The target is a DAN domain-containing protein from Strongyloididae; the sequence shown may be one domain of it.

Target sequence: MLKTGRGHISKKKYKKRKGKFQVSVENISSFPQYNSICKTEKINVLVNYNNCISQEITSEYCYGTCYSIFIPKILQRKIKESFQTVSSCVPVKYEIIKIRLECPNQSPDHVYRNIVKVNSCSCKQFFP

Starting binder, a minibinder of 64 residues: DIDKMFEKGLELAIKFLREDIKELAKDYDEDDVEQSIEFLEKQIRENFKLSKEIQKEIIEEENN

Backbone model:
């Protein structure tokens, strides 16, 4: 699972399918395809390196669903082409940030770690 | 096969994201950026797994 915040948080309730994870069917049933439920949510990321003092930062992650298009073959006869898209909820804005960790009793007594920080997410279409 | 279509789309999404971040990080040339990329890929894959199942259920219900 994720190496986030708490070291080994191995499960998240919102990952369960129908029972615990509630994705509104009304939001998913919208046409045409658009990003109605893909969201950016805060997450605490633990930054560590060797024997340095770990630092927790607030970043963001993408969660939620997108709407993909699949045209059954029987309908494709009329259109002449197969048209299918797969949409994924992915980072669309991100940056690299530099985090300073203190490393007592070492030379040098600090280290910098470069981390990719997500700033926003959106549905993006891919044509497989 | 719908499952293969979803998986191919996911792999393209991850490929483009990785390429963009590596270009953004070109001046740094550090291994910690790679670790951060791998962390993001895992998050995206976990979310996609759930999203794929939801999307498949909707498609099946509408087509039946």
């Amino acid at each position: 699972m994720l190496k986030t915040g708490r070291g080994h948080i191995s499960k998240k309730k919102y990952k369960k399918r129908k029972g615990k994870f509630q994705v509104s069917v009304e939001n998913i049933s919208s046409f045409p395809q658009y990003n109605s439920i893909c969201k950016t949510e805060k997450i605490n990321v633990l930054v560590n390196y060797n024997n340095c003092i770990s630092q927790e930062i607030t970043s963001e992650y993408c969660y939620g669903t997108c709407y993909s298009i699949f045209i059954p073959k029987i309908l494709q006869r009329k259109i002449k082409e197969s048209f299918q898209t797969v949409s994924s909820c992915v980072p669309v804005k991100y940056e690299i940030i530099k985090i300073r960790l203190e490393c007592p009793n070492q030379s040098p007594d600090h280290v910098y770690r470069n981390i990719v920080k997500v700033n926003s997410c959106s549905c993006k279409q891919f044509f497989p | 096969d719908i499952d293969k279509m979803f998986e191919k789309g996911l792999e393209l999404a991850i490929k483009f994201l990785r390429e963009d971040i590596k270009e953004l990080a070109k001046d740094y040339d550090e291994d910690d950026v790679e670790q951060s990329i791998e962390f993001l890929e895992k998050q995206i894959r976990e979310n996609f797994k759930l999203s794929k199942e939801i999307q498949k259920e909707i498609i099946e219900e509408e087509n039946n």

Every structure and every outcome below is computed, with binding judged by a model's own scoring of the interface, and none of it has been measured in a laboratory.

## Variant 1: serine 36 to tyrosine

The parent here is the starting design. Its Ser36 sits on helix 2, against the target's Ile115 and Val116, and its side chain hydrogen-bonds to the backbone of Val116. The replacement puts a large aromatic ring where there was a very small polar side chain.

The calculation strongly disfavors it, so the parent stays as it was. The model finds no reliable placement for the variant, which means no new contacts can be read from it. Size is the likely problem: tyrosine probably needs more room than serine's close fit against the target allows.

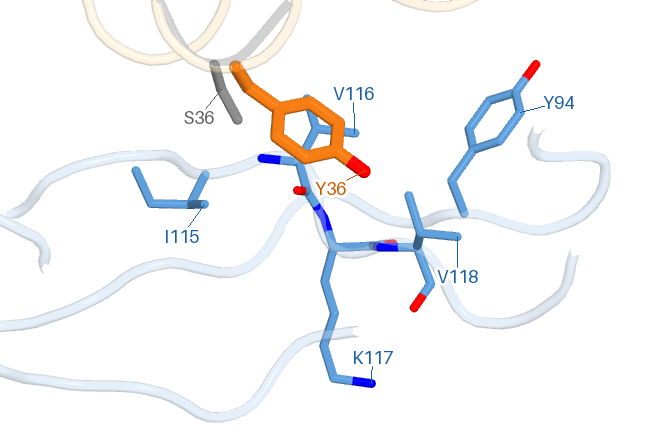
Serine 36 to tyrosine, laid onto the earlier design's pose, with the old side chain in gray, the new one in orange and target residues including Ile115 and Val116 in blue. Throughout, dashed lines are the polar contacts of just the one model drawn; the discussion ignores those that don't recur across predictions.

## Variant 2: phenylalanine 6 to tyrosine

Phe6, on helix 1 of the binder, rests against the target's Ser68 and Val86. Tyrosine keeps the aromatic ring and adds a hydroxyl group.

This replacement is neither favored nor disfavored by the calculation, and the parent is kept. The binder shifts in its modelled pose, and Tyr6 stays against Ser68 but loses Val86. Because the two side chains are so alike in size and aromaticity, it is reasonable that the exchange costs little.

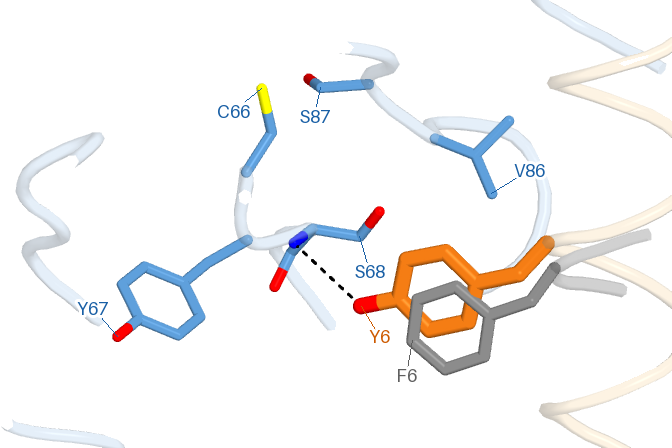
Phenylalanine 6 to tyrosine, with target residues including Ser68 and Val86.

## Variant 3: valine 33 to alanine

Val33 lies near the start of helix 2 and makes only light contact with the target's Asn114 and Val116. Alanine is also nonpolar, but smaller.

The variant is disfavored by the calculation, and the parent does not change. Ala33 has no lasting contact with the target, and the whole binder moves somewhat. The smaller side chain probably leaves a gap that valine partly filled, although a contact this light does not fully explain the result.

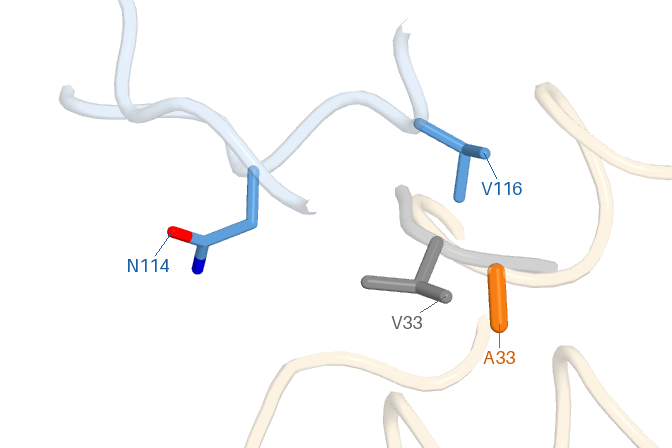
Valine 33 to alanine, with the target's Asn114 and Val116.

## Variant 4: alanine 13 to glycine

Ala13, on helix 1, sits against the target's Phe126. Glycine removes its one methyl group, leaving no side chain at all.

Removing that methyl is disfavored by the calculation, so the parent carries on unchanged. Gly13 keeps only a faint contact with Phe126, and the pose shifts. Nearby, Leu12 and Phe16 also lose Phe126, and Leu17 loses the target's Pro91. There are gains on helix 2: Val33 now rests on Asn114 and Val116, and the side chain of Gln43 hydrogen-bonds to the backbone of Cys62. They do not make up for the losses in the prediction. The likely reason is the missing nonpolar surface against Phe126.

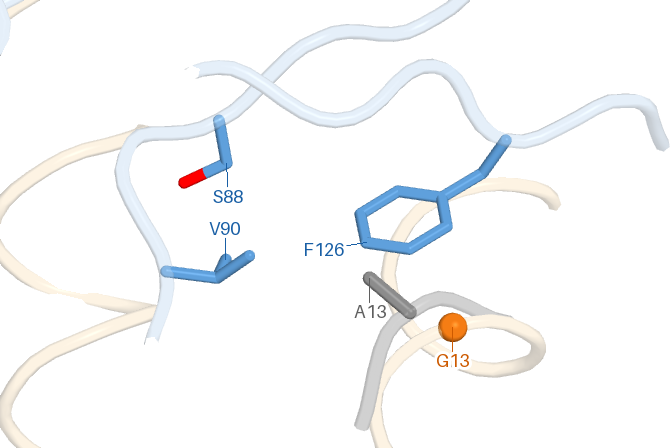
Alanine 13 to glycine, with the target's Ser88, Val90 and Phe126.

## Variant 5: lysine 8 to proline

Lys8, on helix 1, lays its long side chain along the target's Pro128. Proline is shorter, carries no charge and is an awkward residue to place within a helix.

The calculation disfavors the replacement, and the parent remains. Pro8 has no stable contact with the target, and the binder settles in a shifted pose. Met5 gives up its contact with the target's Gln84, while Leu24 gains one with Glu95. Proline's poor fit within a helix may be the cause, but the contacts alone do not settle it.

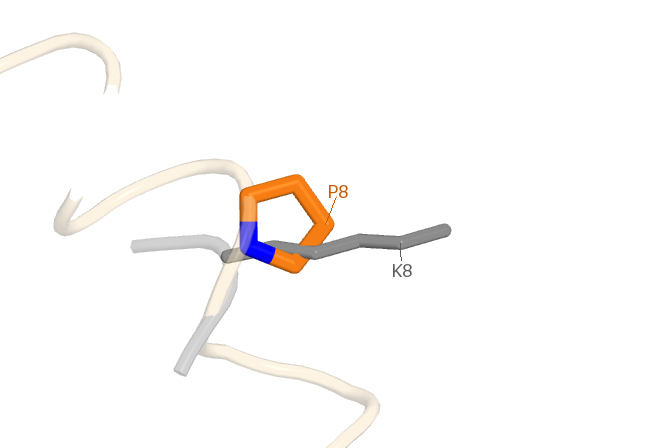
Lysine 8 to proline, with the old binder laid onto the new pose and no target residue close enough to be drawn.

## Variant 6: isoleucine 44 to glycine

Ile44 is in the middle of helix 2, where its branched nonpolar side chain meets the target's Pro91. Glycine takes that side chain away entirely.

The variant is strongly disfavored by the calculation, leaving the parent in place. The model no longer arrives at a dependable pose, so there is no new interface to describe. The loss of nonpolar bulk opposite Pro91 is the likely reason.

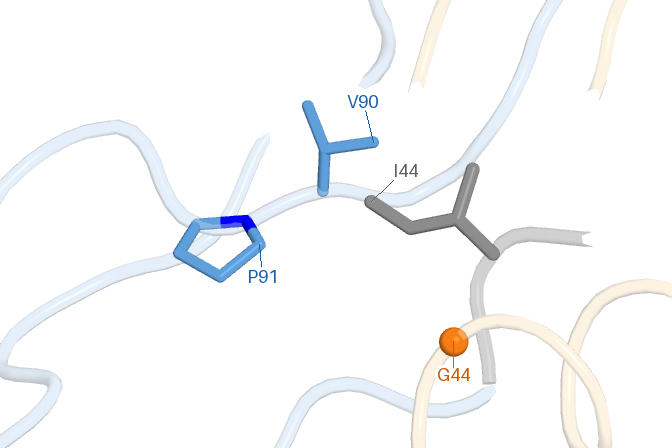
Isoleucine 44 to glycine, with the target's Val90 and Pro91.

## Variant 7: isoleucine 44 to arginine

The position is the same, and so is the parent: Ile44 against the target's Pro91. Arginine has plenty of bulk, but it is long and positively charged.

This too is strongly disfavored by the calculation, and the parent stands. As with glycine, the model cannot place the variant reliably. Bulk alone therefore does not seem to be enough here. Arginine's charge probably suits these nonpolar surroundings badly, and the two variants together suggest that the site needs a side chain both sizeable and nonpolar.

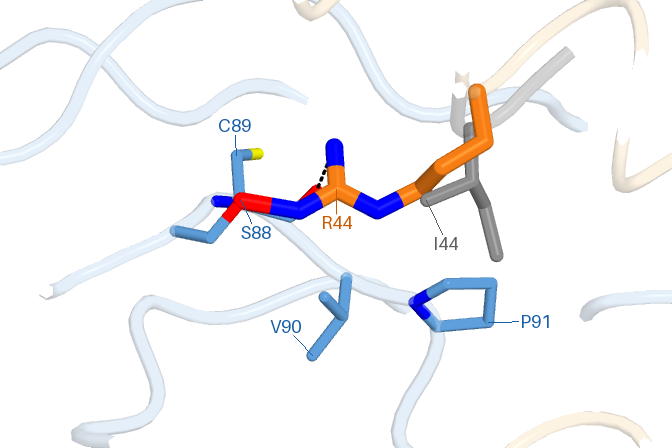
Isoleucine 44 to arginine, with target residues including Val90 and Pro91.

## Variant 8: leucine 40 to glutamate

Leu40, one helical turn before Ile44, rests on the target's Val116 and Val118. Glutamate is similar in length but negatively charged.

The calculation strongly disfavors glutamate, and the parent is retained. No trustworthy pose emerges. A charged group facing two valines is the probable fault, since neither valine side chain can offer it a polar partner.

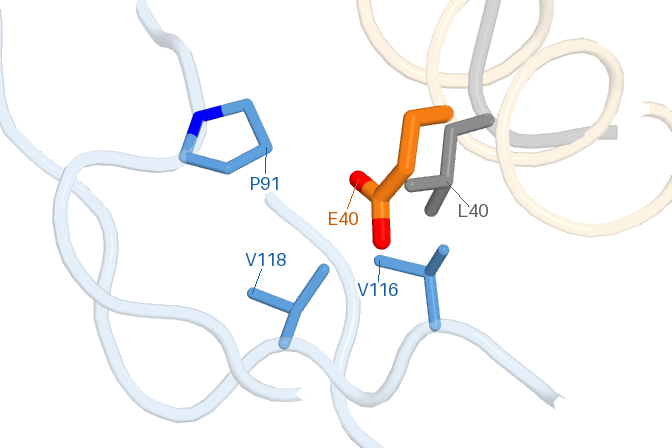
Leucine 40 to glutamate, laid onto the earlier design's pose, with the target's Pro91, Val116 and Val118.

## Variant 9: glutamine 55 to methionine

Gln55 is in the later part of helix 2. Its side chain hydrogen-bonds to the backbone of the target's Cys66 and Ser68, and also to the side chain of Ser68. Methionine is of similar length but nonpolar, so it cannot keep those bonds.

The calculation favors this replacement, and the variant becomes the new parent. Met55 lies against the target's Tyr67 and Ser68, and the pose shifts. Leu24 gains contact with Glu95, and Asn47 gains two hydrogen bonds: one from its side chain to the backbone of Cys62, and one from its own backbone to Ser88. In exchange, Phe6 loses Ser68, Leu17 loses Pro91 and Ser51 loses its packing against Thr65. A nonpolar side chain probably suits the face of Tyr67 well enough to repay the lost hydrogen bonds.

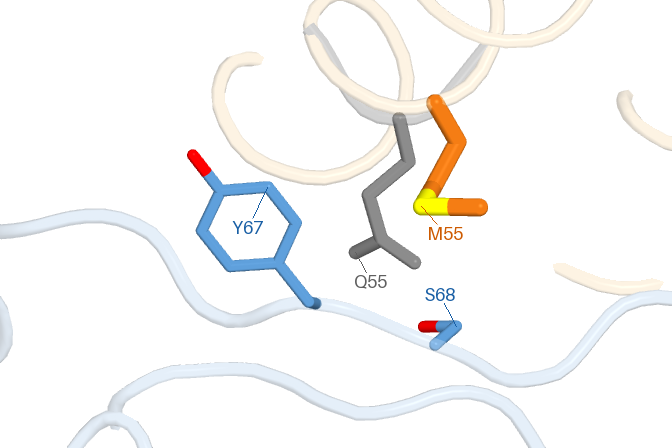
Glutamine 55 to methionine, with the old binder laid onto the new pose and the target's Tyr67 and Ser68.

## Variant 10: leucine 12 to isoleucine

In the parent, which now carries Met55, Leu12 on helix 1 has slight contact with the target's Phe126, Phe127 and Pro128. Isoleucine has the same number of atoms, with its branch closer to the backbone.

The replacement leaves the calculation essentially indifferent, neither favored nor disfavored, and the parent is kept. Ile12 presses more firmly on Phe126 within a shifted pose. The close match in size and polarity is a likely reason for so small an effect.

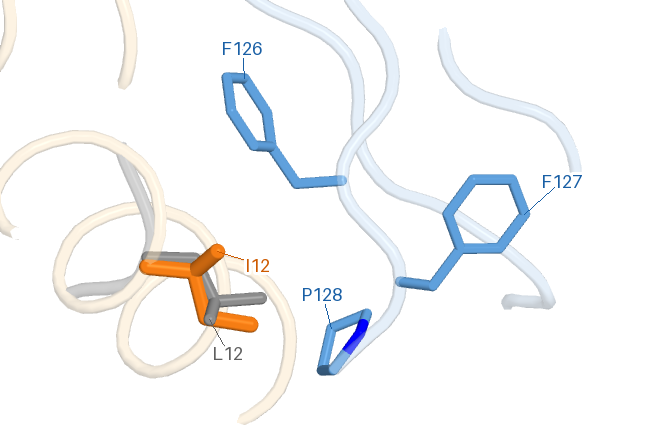
Leucine 12 to isoleucine, with the old binder laid onto the new pose and the target's Phe126, Phe127 and Pro128.

## Variant 11: leucine 12 to tryptophan

Leu12 is replaced again in the same parent, where it lightly meets Phe126, Phe127 and Pro128. Tryptophan is far larger and aromatic.

The calculation neither favors nor disfavors it, so the parent does not change. Trp12 touches the same three target residues just as lightly, and elsewhere Leu50 gains contact with the target's Tyr63. The extra surface seems to find little to press against, which suggests that the interface depends only weakly on this position.

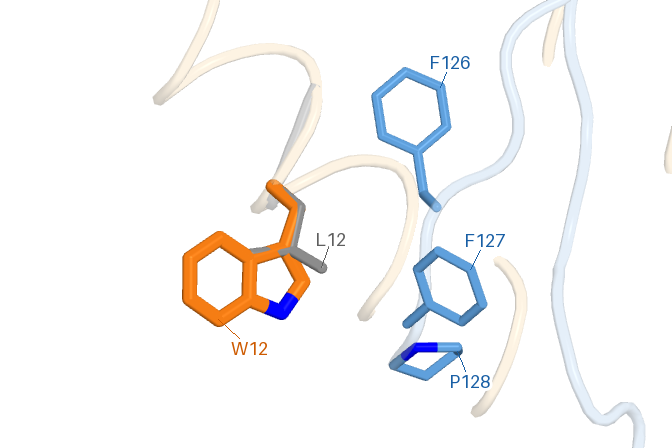
Leucine 12 to tryptophan, with the old binder laid onto the new pose and the target's Phe126, Phe127 and Pro128.

## Variant 12: isoleucine 59 to tyrosine

Ile59, towards the end of helix 2, rests against the target's Phe70. Tyrosine offers a ring that could in principle stack on another ring, but it is bulkier and brings a hydroxyl group.

The variant is disfavored by the calculation, and the parent holds. Tyr59 keeps no steady contact with the target, and the pose moves. Tyrosine's larger size may stop it from settling where isoleucine did.

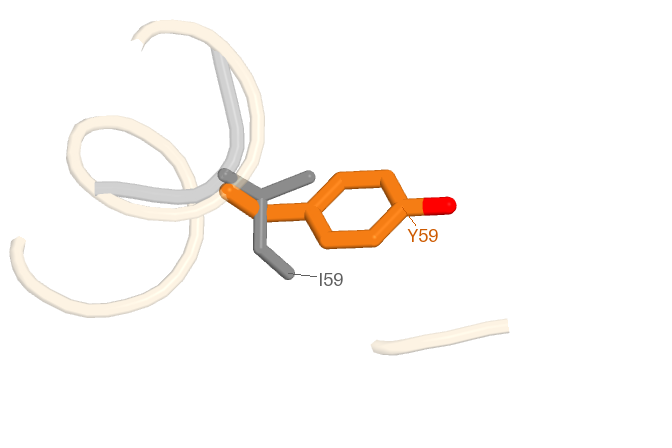
Isoleucine 59 to tyrosine, with the old binder laid onto the new pose and no target residue close enough to be drawn.

## Variant 13: methionine 55 to tryptophan

Met55 in the parent lies against the target's Tyr67 and Ser68. Tryptophan is also largely nonpolar, but wide and rigid where methionine is slim and flexible.

Tryptophan is disfavored by the calculation relative to methionine, and the parent is unchanged. Trp55 keeps Tyr67 but loses Ser68. The pose shifts, and the hydrogen bond from the backbone of Asn47 to Ser88 disappears. The ring system is probably too bulky for this spot, so nonpolar character helps here only in a side chain that fits.

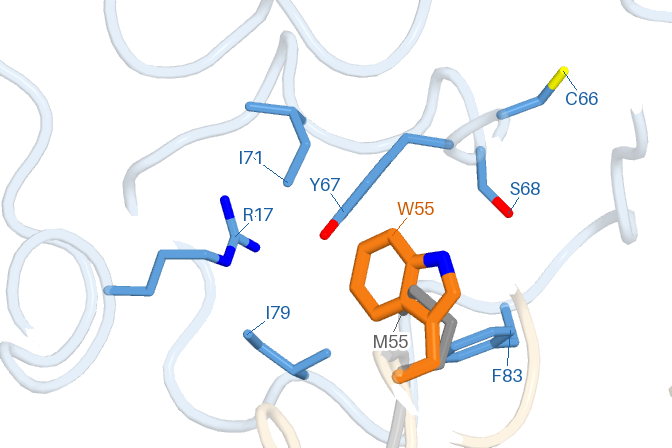
Methionine 55 to tryptophan, with the old binder laid onto the new pose and target residues including Tyr67 and Ser68.

## Variant 14: leucine 24 to arginine

Leu24, near the end of helix 1, touches the target's Tyr94, Glu95 and Ile96. Arginine is longer and positively charged, and it exchanges a purely nonpolar side chain for one that can form hydrogen bonds.

The calculation favors the replacement, and this variant becomes the parent, carrying both Met55 and Arg24. The side chain of Arg24 hydrogen-bonds to the backbone of Tyr94 and still lies against that residue, though the packing on Glu95 and Ile96 is gone. The pose shifts, and Val33 gains firmer contact with Asn114. The likely advantage is that arginine adds a polar interaction while keeping contact with Tyr94.

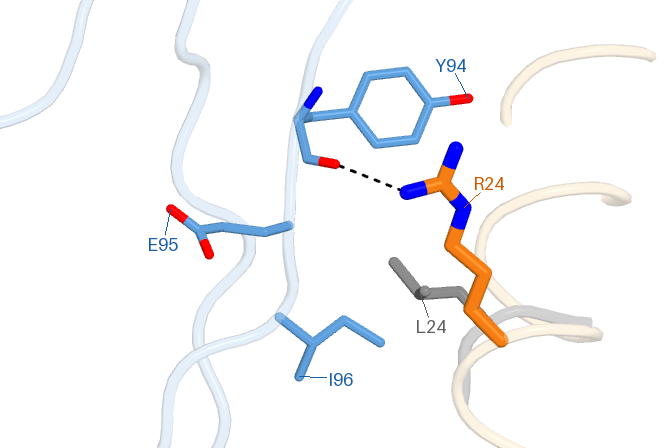
Leucine 24 to arginine, with the old binder laid onto the new pose and the target's Tyr94, Glu95 and Ile96.

## Variant 15: leucine 50 to isoleucine

Leu50, on helix 2, only grazes the target's Gly64 and Thr65. Isoleucine is just as nonpolar and equal in size, differing only in where it branches.

The calculation strongly disfavors the variant, and the parent is retained. Ile50 still grazes Thr65 but not Gly64. Other contacts are lost: Val33 leaves Asn114, and Asn47 loses both its packing against Tyr63 and its side chain's hydrogen bond to the backbone of Gly64. These losses fit the direction of the result, but the contacts do not explain why so modest a replacement causes them.

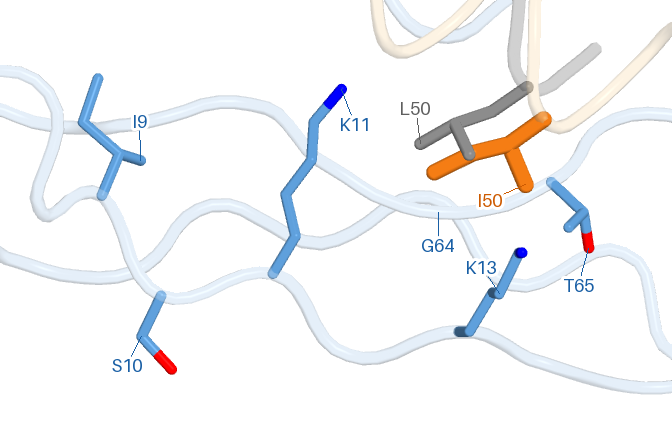
Leucine 50 to isoleucine, with target residues including Gly64 and Thr65.

## Variant 16: serine 51 to glutamine

Ser51, the next residue on helix 2, has a side chain that hydrogen-bonds to the backbone of the target's Cys66. Glutamine can also hydrogen-bond, but it is considerably longer.

It is strongly disfavored by the calculation, and the parent remains. Gln51 in fact keeps the bond to the backbone of Cys66 and adds contact with Thr65. Around it the pose shifts: Phe48 gains Val86 and Leu50 gains Thr65, while Phe39 loses Tyr61, Gln43 loses its packing on Cys62, and Asn47 loses its bond to the backbone of Gly64. The longer side chain may push the helix out of its better position.

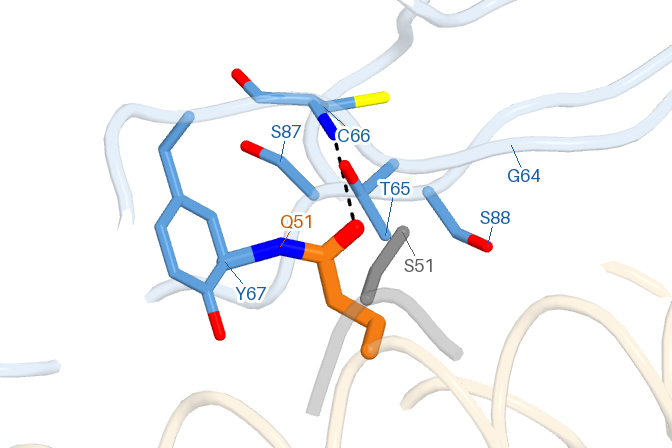
Serine 51 to glutamine, with target residues including Thr65 and Cys66.

## Variant 17: glycine 9 to isoleucine

Gly9, on helix 1, passes close to the target's Val86, Phe126 and Pro128 with only light contact. Isoleucine would add nonpolar bulk facing nonpolar neighbors.

The calculation strongly disfavors that added bulk, so the parent stays. The model gives no pose worth interpreting. There is probably too little space between helix and target at this point for a branched side chain, however well its polarity matches.

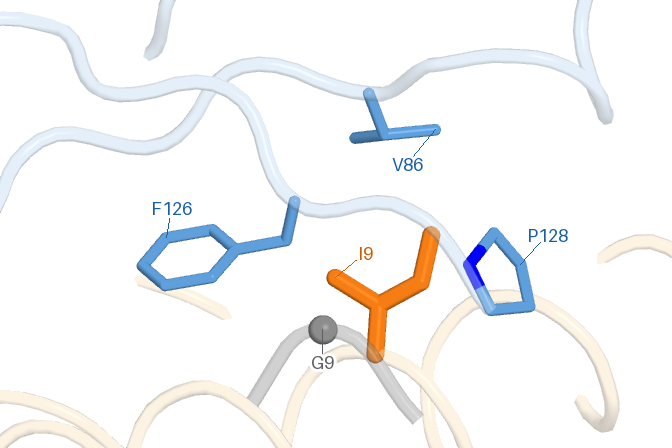
Glycine 9 to isoleucine, with the target's Val86, Phe126 and Pro128.

## Variant 18: phenylalanine 6 to alanine

Phe6 in the present parent rests on the target's Val86. Alanine is nonpolar too, but the whole ring is gone.

The variant is strongly disfavored by the calculation, and the parent is kept. Ala6 still meets Val86, but the pose shifts. Met5 loses Pro128, Val33 loses Asn114 and Phe39 loses Tyr61, against gains by Leu17 on Pro91 and by the side chain of Ser51, which bonds to the backbone of Gly64. Losing the ring's bulk is the likely reason, which agrees with tyrosine being tolerated at this position.

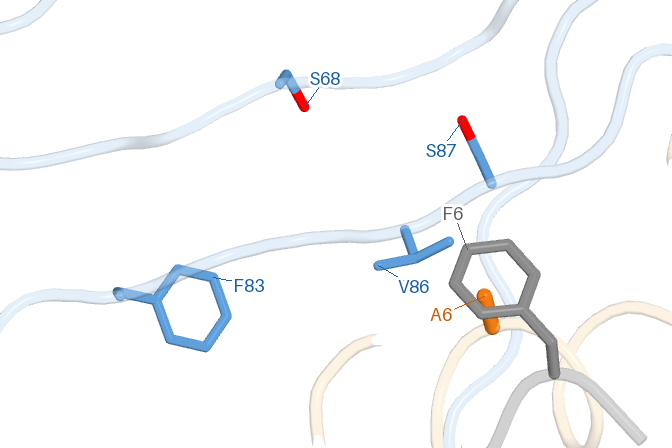
Phenylalanine 6 to alanine, with target residues including Val86.

## The overall best design

The best design is the parent that carries two replacements, glutamine 55 to methionine and leucine 24 to arginine. Compared directly with the starting design, it is strongly favored by the calculation.

Final binder sequence: DIDKMFEKGLELAIKFLREDIKERAKDYDEDDVEQSIEFLEKQIRENFKLSKEIMKEIIEEENN

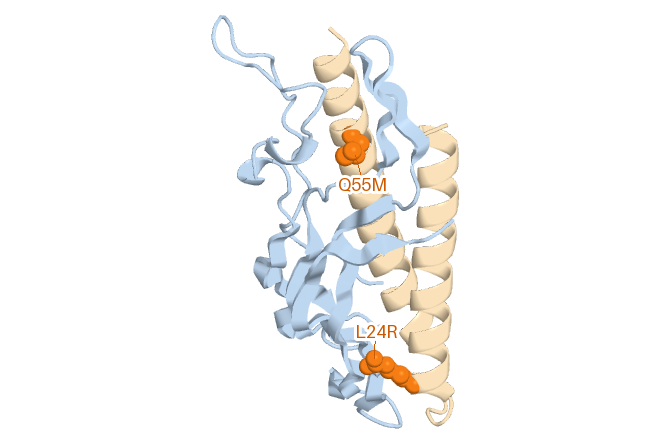
The whole final complex, with the target in pale blue, the binder in pale orange and the side chains that differ from the start as orange spheres.

## What this target wants from a binder

The predictions favor two helices that set nonpolar side chains against the target's nonpolar patches. On helix 2, position 40 faces Val116 and Val118 and position 44 faces Val90 and Pro91. Both call for nonpolar side chains: charge is strongly disfavored at each, and so is an empty glycine at 44. On helix 1, position 6 wants an aromatic ring near Val86, with phenylalanine and tyrosine about equal and alanine much worse. Position 13 favors alanine over glycine beside Phe126.

Closely fitted positions need small residues. Glycine at 9, serine at 36 and serine at 51 each do far better in the predictions than the one larger residue tried there. Position 55 favors methionine near Tyr67 over both the polar glutamine and the bulky tryptophan, though each was judged against a different parent.

Polar groups help where they find a partner. Arginine at 24 is favored over leucine, probably through its bond to the backbone of Tyr94. In the final model, Asp32 also forms a salt bridge with the target's Arg113, and Asn47 hydrogen-bonds to several backbone groups. Neither was replaced, so their importance is only suggested.

Other lessons are narrower. Valine is favored over alanine at 33, lysine over proline at 8, isoleucine over tyrosine at 59, and leucine over isoleucine at 50, the last without a clear explanation. Position 12 tolerates isoleucine or tryptophan, so it offers freedom but no predicted gain so far. Above all, the predictions advise against burying charge among the valines and prolines, and against adding bulk where the helices already lie close to the target.